Design review: a minibinder for the Microvirgula DUF2442 protein

A lone tryptophan stands out at this site on the DUF2442 domain-containing protein from Microvirgula, among strands and loops that mix greasy side chains with lysines and arginines. The structures and outcomes below came from computer prediction, not measurement, and real binding may differ.

Target sequence, possibly one domain of the protein: MRIQFRLFQSQSTGTPPMTAKLTKVLPLTGKRLIVGFADGVSATVWLDRIDGPHDERFAALVDTALFRAARVDNDRVVWPNGASLAGELLYAQATRRPHTGS

Starting binder, 91 residues: LAGMTPEERATAIDMAIFKRQVAASSLAQLERDVAAHRGYLRRYLILMDLYANGFNFPPDEMRDLRANYEVQKELFRHLRAALLRARREHQ

Modelled complex:
């Protein structure tokens, strides 16, 4: 299991898409996530700054043990309680521009 | 004046939440949590290895990842100590 991430990414087309497939997630302390994508984009995102649903499953992620159980599944970050975040949303966050054309 | 970065402040809060949850945990929950935390530490090591071998590795992100790994090891030691205490009290 330990070496497949790099080999998997090296087989991608290399074409810069409008979005890329989510390939990695690592929960950090402070309710942050490192996310990585097939095109080599990576970023640290803050859970409380993600513009996503405000439901009880997301509120439950204050539980550190539950938050740490995040994994990648089918282009989403998923948690055992059913909370999930779309890879497309995270990619937009990771590549966000603070302003354009001003 | 605390002088903490936002990352340091968020980490301190998260550590406090974790320690409170550990103190309230049953023996059975502690057994499960120790096993789960071992898997979690392994995921850090895998990612740090991937970053160390990647092209265009961002040095600031690696520094933050390493620092966070040290925090996670501290939390693991705390969790294991709680488990060992709980096992003794169960007897």
């Amino acid at each position: 299991m330990r070496i497949q991430f790099r080999l998997f990414q090296s087989q991608s087309t290399g074409t810069p898409p409008m979005t890329a497939k989510l390939t990695k997630v690592l929960p950090l302390t402070g309710k942050r996530l490192i996310v990585g994508f097939a095109d080599g984009v990576s970023a640290t995102v803050w859970l409380d700054r993600i513009d996503g649903p405000h439901d009880e499953r997301f509120a439950a992620l204050v539980d550190t043990a539950l938050f740490r159980a995040a994994r990648v599944d089918n282009d989403r970050v998923v948690w055992p309680n059913g909370a999930s975040l779309a890879g497309e949303l995270l990619y937009a966050q990771a590549t966000r521009r603070p302003h354009t054309g001003s | 004046l605390a002088g903490m970065t936002p990352e340091e402040r968020a980490t301190a809060i998260d550590m406090a939440i974790f320690k409170r949850q550990v103190a309230a945990s049953s023996l059975a929950q502690l057994e499960r949590d120790v096993a789960a935390h071992r898997g979690y530490l392994r995921r850090y090591l895998i990612l740090m290895d991937l970053y160390a071998n990647g092209f265009n590795f961002p040095p600031d992100e690696m520094r933050d990842l390493r620092a966070n790994y040290e925090v996670q090891k501290e939390l693991f030691r705390h969790l294991r100590a709680a488990l060992l205490r709980a096992r003794r009290e169960h007897q």

The binder began with three helices at the interface. Helix 1 lay against the target's Trp46 and Thr29 to Lys31, helix 2 against Val25 to Leu28 and Arg68, and helix 3 against Leu28, Thr29 and Arg32. Each variant carried substitutions in the template, meaning the best binder so far.

1. Threonine 11 to aspartate with histidine 37 to tyrosine, versus the starting template: predicted far stronger. In helix 1, Asp11 kept the threonine's hydrogen bond and packing with the target's Thr29, adding a hydrogen bond to the Gly30 backbone and a salt bridge to Arg32. In helix 2, Tyr37 still rested on the target's Arg68 but lacked the histidine's hydrogen bond. The binder's Asp64 lost its own bridge to Arg32. An acid plausibly suited this basic patch, but neither substitution could be credited alone. Both were carried forward.

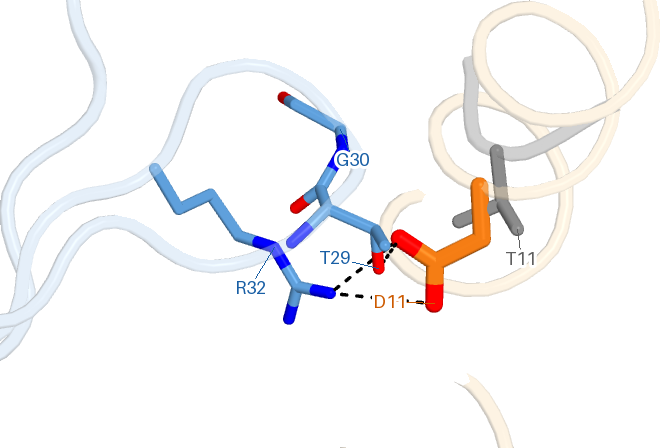
Threonine 11 to aspartate, with the old side chain in gray, the new one in orange, and the target's Thr29, Gly30 and Arg32 in blue. The close-ups each come from a single predicted structure, whose polar contacts are dashed; some don't hold up in repeat predictions, and the text doesn't count them.

2. In a word, the prediction for phenylalanine 18 to tryptophan was worse, and by a wide margin. Phe18, in helix 1, had leaned on the target's Thr64. The variant had no reliable binding pose, so its contacts could not be read. The larger indole may have been hard to accommodate.

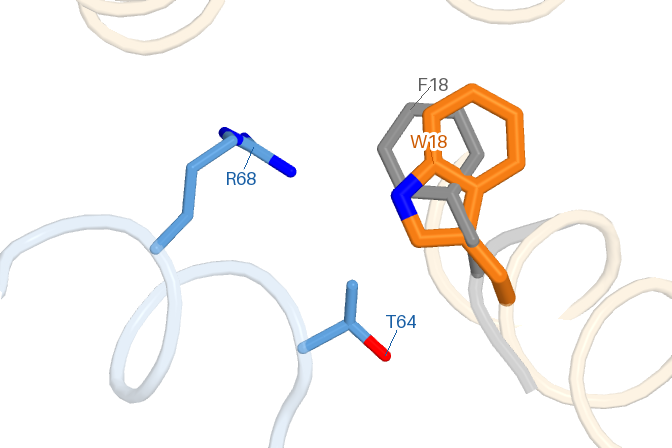
Phenylalanine 18 to tryptophan, overlaid on the template's pose near the target's Thr64 and Arg68.

3. The verdict on asparagine 68 to methionine was a large predicted loss. From helix 3, Asn68 had touched the target's Leu28 and hydrogen-bonded to Thr29. With methionine, the complex could not be modelled with confidence. A longer, nonpolar side chain was probably a poor replacement for that hydrogen-bonding amide.

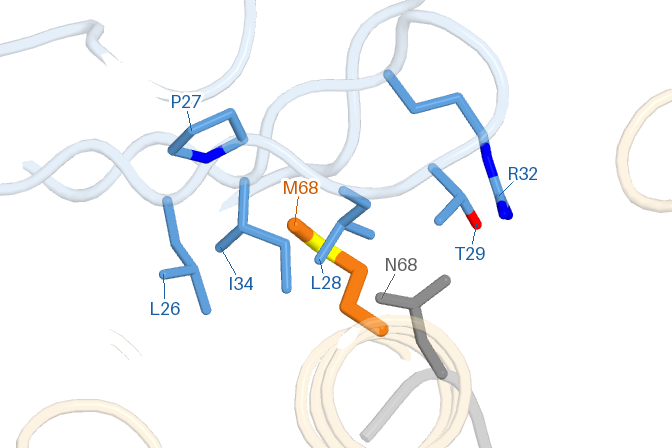
Asparagine 68 to methionine, overlaid on the template's pose beside the target's Leu26 to Thr29, Arg32 and Ile34.

4. Against the template, phenylalanine 57 to leucine was predicted to be far weaker. Phe57, in the loop before helix 3, had lain against the target's Ser42, and the leucine variant found no dependable pose. Since both residues are hydrophobic, the ring's size or flatness may have mattered, either for covering the strand or for shaping the loop.

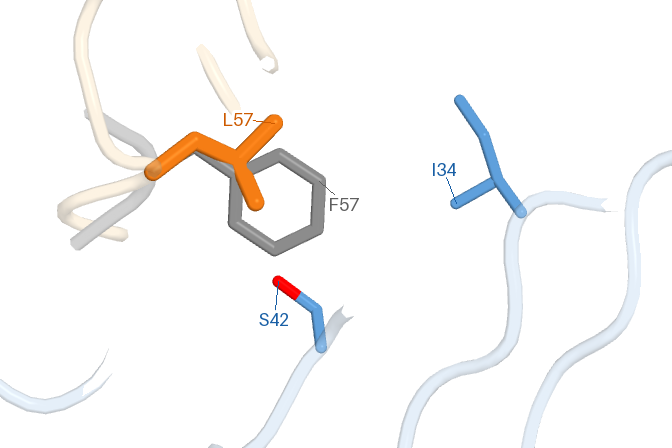
Phenylalanine 57 to leucine, overlaid on the template's pose near the target's Ile34 and Ser42.

5. Asparagine 68 to threonine could be summed up as much worse in the prediction. No trustworthy pose emerged to replace the one in which Asn68 met the target's Leu28 and Thr29. Polarity alone was evidently insufficient: threonine's short, branched side chain may not have placed its hydroxyl where the amide had reached.

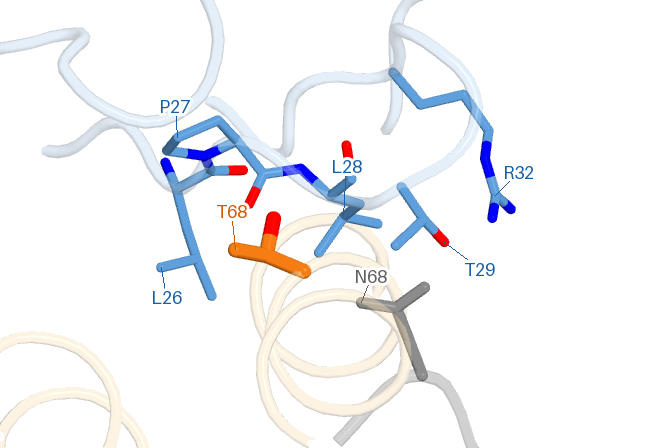
Asparagine 68 to threonine, overlaid on the template's pose beside the target's Leu26 to Thr29 and Arg32.

6. For leucine 47 to phenylalanine, the verdict was a predicted gain. Leu47, in helix 2, had touched only the target's Leu26, whereas the ring also reached Lys24 and Ile34. A broader hydrophobic face likely covered this strand surface more fully. The binder's Arg43 also gained a hydrogen bond to the backbone of the target's Arg68. Phe47 joined the template.

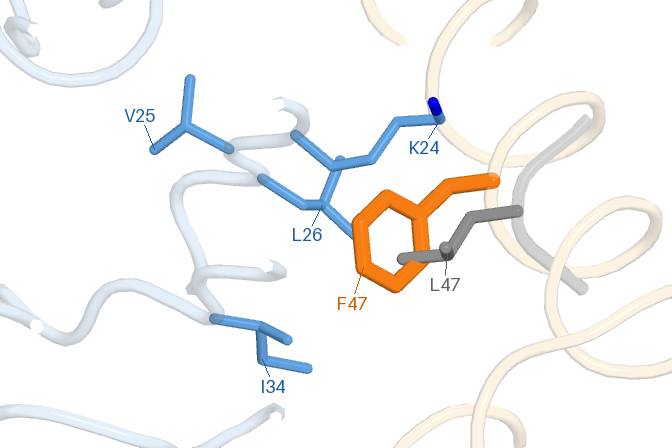
Leucine 47 to phenylalanine, with the target's Lys24, Val25, Leu26 and Ile34.

7. Glutamate 7 to proline with aspartate 11 to histidine, versus the template: predicted equivalent. Glu7 had packed against the target's Arg32 and Trp46, which proline only grazed. His11 kept a hydrogen bond to Thr29 but gave up the aspartate's other contacts, including the Arg32 salt bridge. Small contacts appeared elsewhere and may have compensated, so that bridge did not look indispensable. Neither substitution was kept.

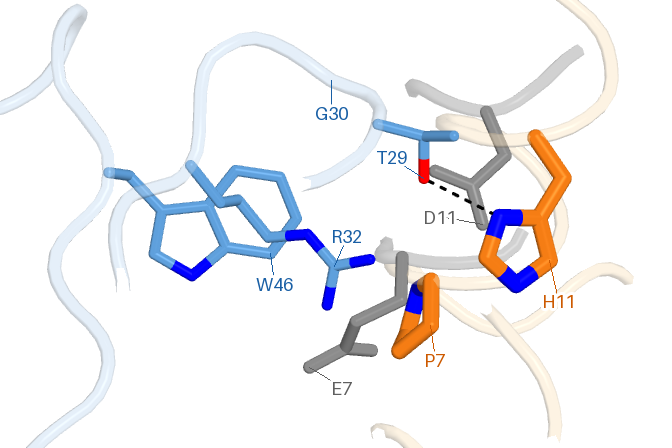
Glutamate 7 to proline and aspartate 11 to histidine, with the target's Thr29, Gly30, Arg32 and Trp46.

8. The one-word prediction for leucine 50 to phenylalanine was better. In the loop after helix 2, Leu50 had hardly reached the target's Lys24, while Phe50 settled against it. A ring can lie along a lysine's carbon chain, though the cause could equally have been a change in the loop itself. Phe50 was carried forward.

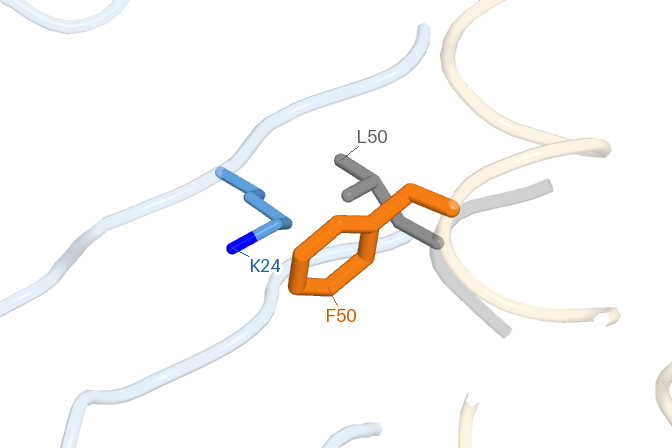
Leucine 50 to phenylalanine, beside the target's Lys24.

9. Tyrosine 40 to histidine was judged a predicted loss. Both rings, projecting from helix 2, packed against the target's Pro27 and Arg68, but only tyrosine hydrogen-bonded to the Pro27 backbone. Histidine was probably too short to do so. The binder's Tyr44 picked up a bond to that backbone, yet Phe47 lost touch with the target's Ile34, and the template stood.

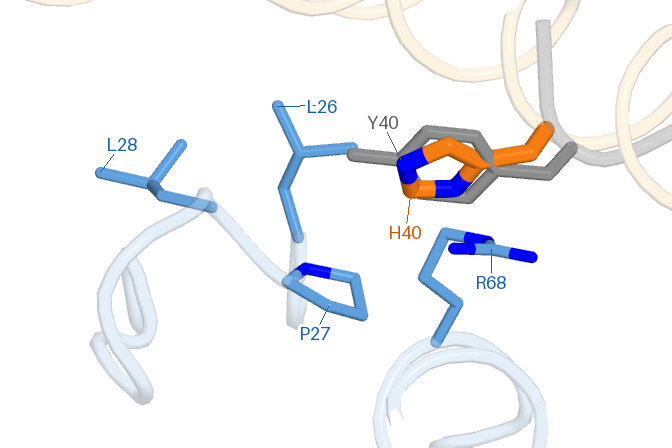
Tyrosine 40 to histidine, with the target's Leu26, Pro27, Leu28 and Arg68.

10. Compared with the template, phenylalanine 50 to tyrosine was predicted to be equivalent. Either ring rested on the target's Lys24, and the added hydroxyl found no partner on the target. Phe50 stayed.

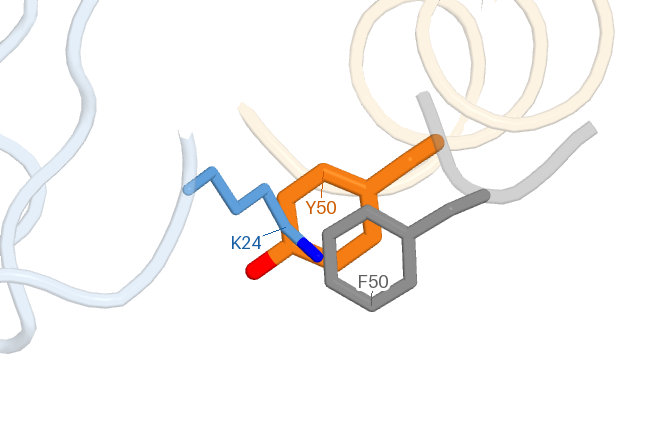
Phenylalanine 50 to tyrosine, beside the target's Lys24.

11. In a word, aspartate 33 to asparagine was neutral in the model. Both side chains, in helix 2, only brushed the target's Ala65, so the charge seemed to matter little at this fringe position. The substitution was not adopted.

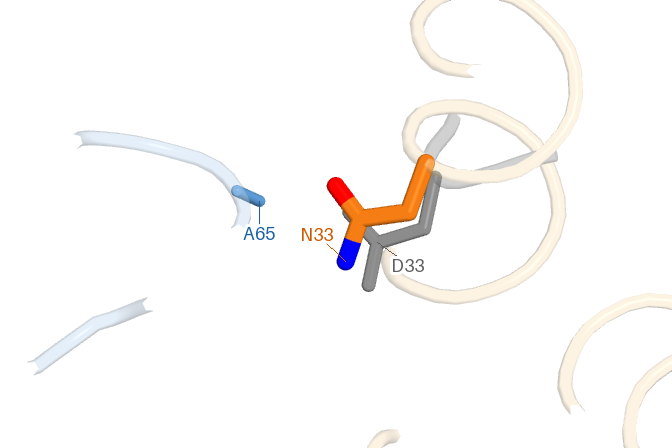
Aspartate 33 to asparagine, near the target's Ala65.

12. The verdict on glutamine 72 to glutamate was a predicted loss. Gln72, in helix 3, had skimmed the target's Pro27 to Thr29 and Arg68, and glutamate formed a salt bridge with that arginine. However, the binder's Glu7, Ala10 and Phe47 lost their packing on the target's Arg32, Trp46 and Lys24, respectively. The new bridge may have come at the cost of the wider fit, and Gln72 remained.

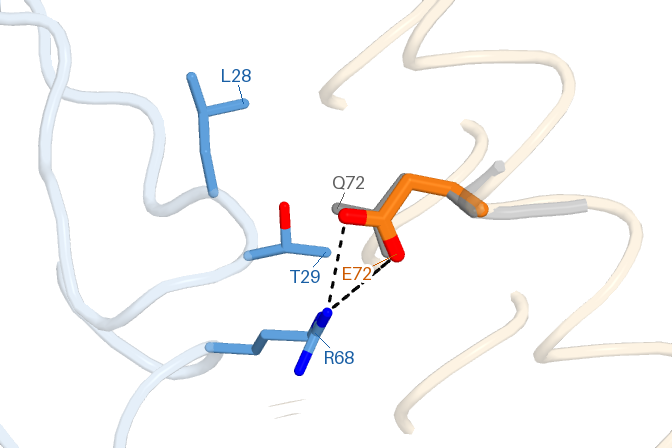
Glutamine 72 to glutamate near the target's Leu28, Thr29 and Arg68, with the earlier binder overlaid on the variant's pose.

13. Phenylalanine 50 to proline, versus the template: predicted stronger. Proline gave up the ring's packing on the target's Lys24 and made no lasting contact of its own. Around it, the backbone of the binder's Asn53 gained a hydrogen bond to Lys24, while Phe47 reached the target's Val25 and Arg43 reached Leu26. Proline restricts the backbone, so it may have set the loop in a shape that served its neighbors. Pro50 entered the template.

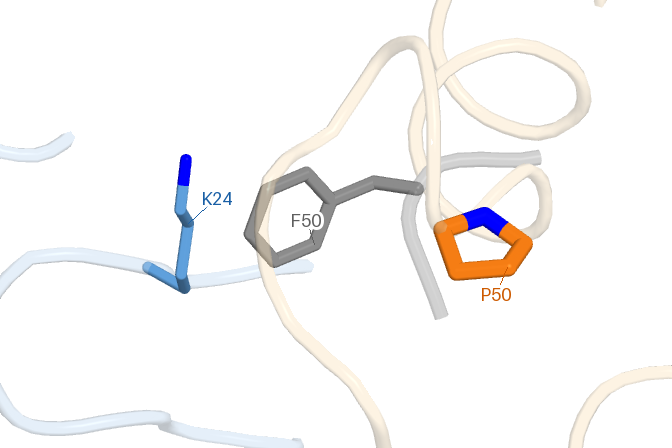
Phenylalanine 50 to proline, beside the target's Lys24.

14. Taken together, aspartate 14 to asparagine and tyrosine 40 to serine could be summed up as far worse in the prediction. Asp14, in helix 1, had contacted the target's Gly30 and formed a salt bridge with Lys31, while Tyr40 had engaged Pro27 and Arg68. No credible pose remained. The pair removed both a charge and a ring, and their effects could not be separated, although variant 9 had already shown position 40 to be sensitive.

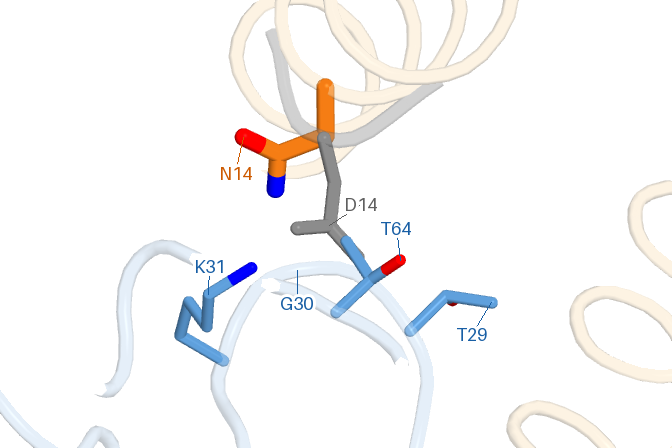
Aspartate 14 to asparagine, overlaid on the template's pose near the target's Thr29, Gly30, Lys31 and Thr64.

15. For phenylalanine 47 to proline, the verdict was a heavy predicted loss. Phe47 had covered the target's Lys24, Val25, Leu26 and Ile34, and the variant could not be placed with any certainty. Proline probably both emptied that patch and disturbed helix 2, since it lacks the backbone hydrogen a helix uses.

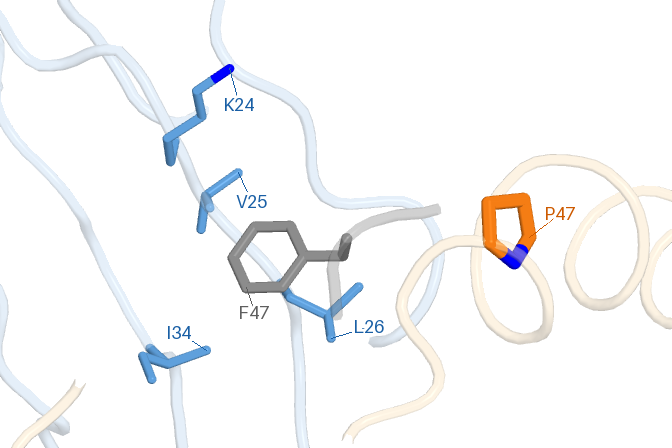
Phenylalanine 47 to proline, overlaid on the template's pose at the target's Lys24, Val25, Leu26 and Ile34.

16. Against the template, phenylalanine 18 to methionine with asparagine 68 to aspartate was predicted to be equivalent. Phe18 by now only grazed the target, and Met18 made no consistent contact. Asp68 preserved the contacts with the target's Leu28 and Thr29, adding a bond to the Thr29 backbone and a salt bridge to Arg32, while the binder's Asp11 lost some of its hold nearby. Unlike methionine and threonine, aspartate shares asparagine's shape, which may explain its tolerance at position 68. Neither substitution was kept.

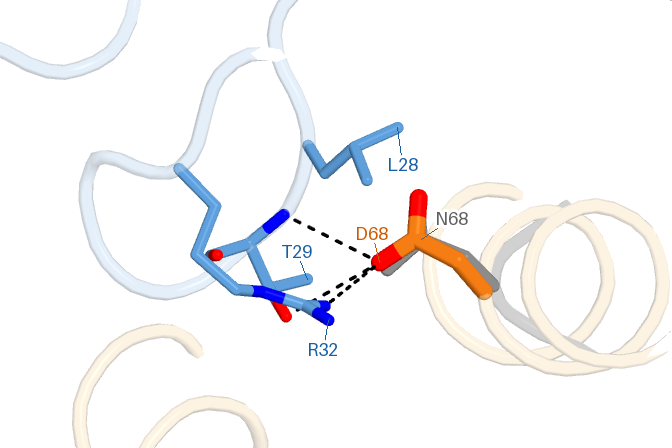
Asparagine 68 to aspartate, with the target's Leu28, Thr29 and Arg32.

17. The one-word prediction for aspartate 14 to glutamate was neutral. The longer acid kept the hydrogen bond to the target's Gly30 backbone but exchanged the Gly30 packing and Lys31 salt bridge for packing on Thr29 and Thr64. The trade appeared even, and Asp14 stayed.

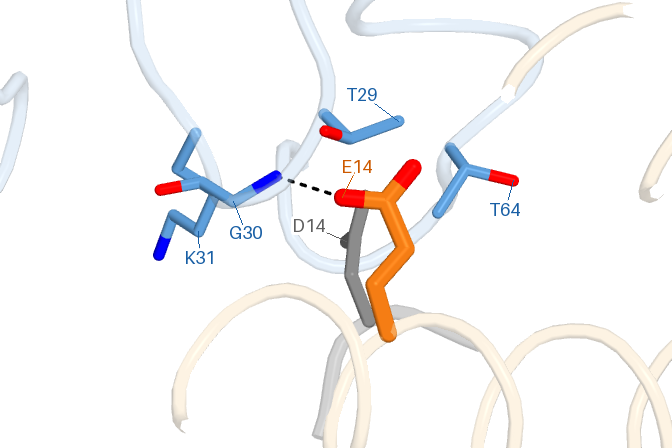
Aspartate 14 to glutamate, with the target's Thr29, Gly30, Lys31 and Thr64.

18. Tyrosine 44 to valine was judged neutral in predicted binding. Tyr44, in helix 2, had spanned the target's Leu26 and Leu28, while valine touched only Leu26. The binder's Tyr40 also moved into contact with Leu26, perhaps making up the difference. The template was unchanged.

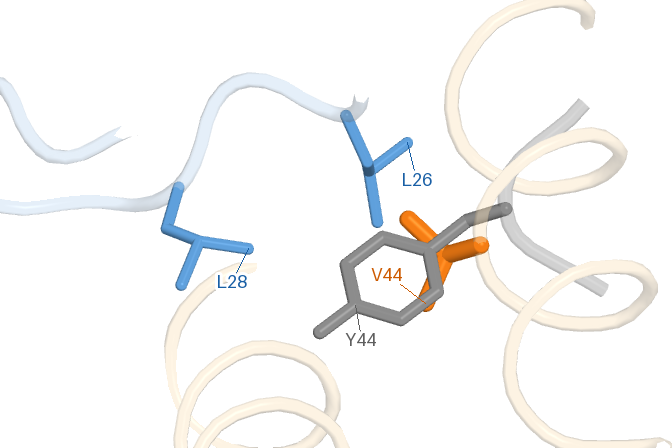
Tyrosine 44 to valine, with the target's Leu26 and Leu28.

The best design was variant 13, carrying Asp11, Tyr37, Phe47 and Pro50. It had a confidently modelled interface and was predicted to bind far better than the starting design.

Final binder: LAGMTPEERADAIDMAIFKRQVAASSLAQLERDVAAYRGYLRRYLIFMDPYANGFNFPPDEMRDLRANYEVQKELFRHLRAALLRARREHQ

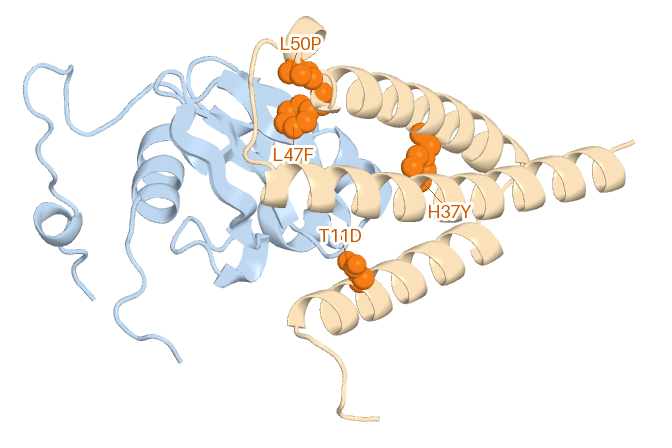
The final complex, with the target in pale blue, the binder in pale orange and the substituted side chains as orange spheres.

The predictions favored aromatic cover for the target's strands: phenylalanine at binder position 47 over Lys24 to Leu26 and Ile34, phenylalanine at 57 over Ile34 and Ser42, and tyrosine at 40 to reach the Pro27 backbone. Proline was preferred at loop position 50, apparently for its effect on neighboring contacts.

Around the target's Thr29 to Arg32, the predictions favored polar partners. Binder position 68 suited asparagine and tolerated aspartate in a paired change. Acids at 11 and 14 fitted well, though neither salt bridge appeared essential, and Asp11 improved the design only in company with Tyr37. Positions 33 and 44 had some latitude.

The substitutions to avoid, on these predictions, were tryptophan at 18, histidine at 40, proline at 47, leucine at 57, methionine or threonine at 68, and asparagine at 14 combined with serine at 40. Glutamate at 72 was also disfavored despite its new salt bridge, suggesting that an added contact helps only when the surrounding fit survives.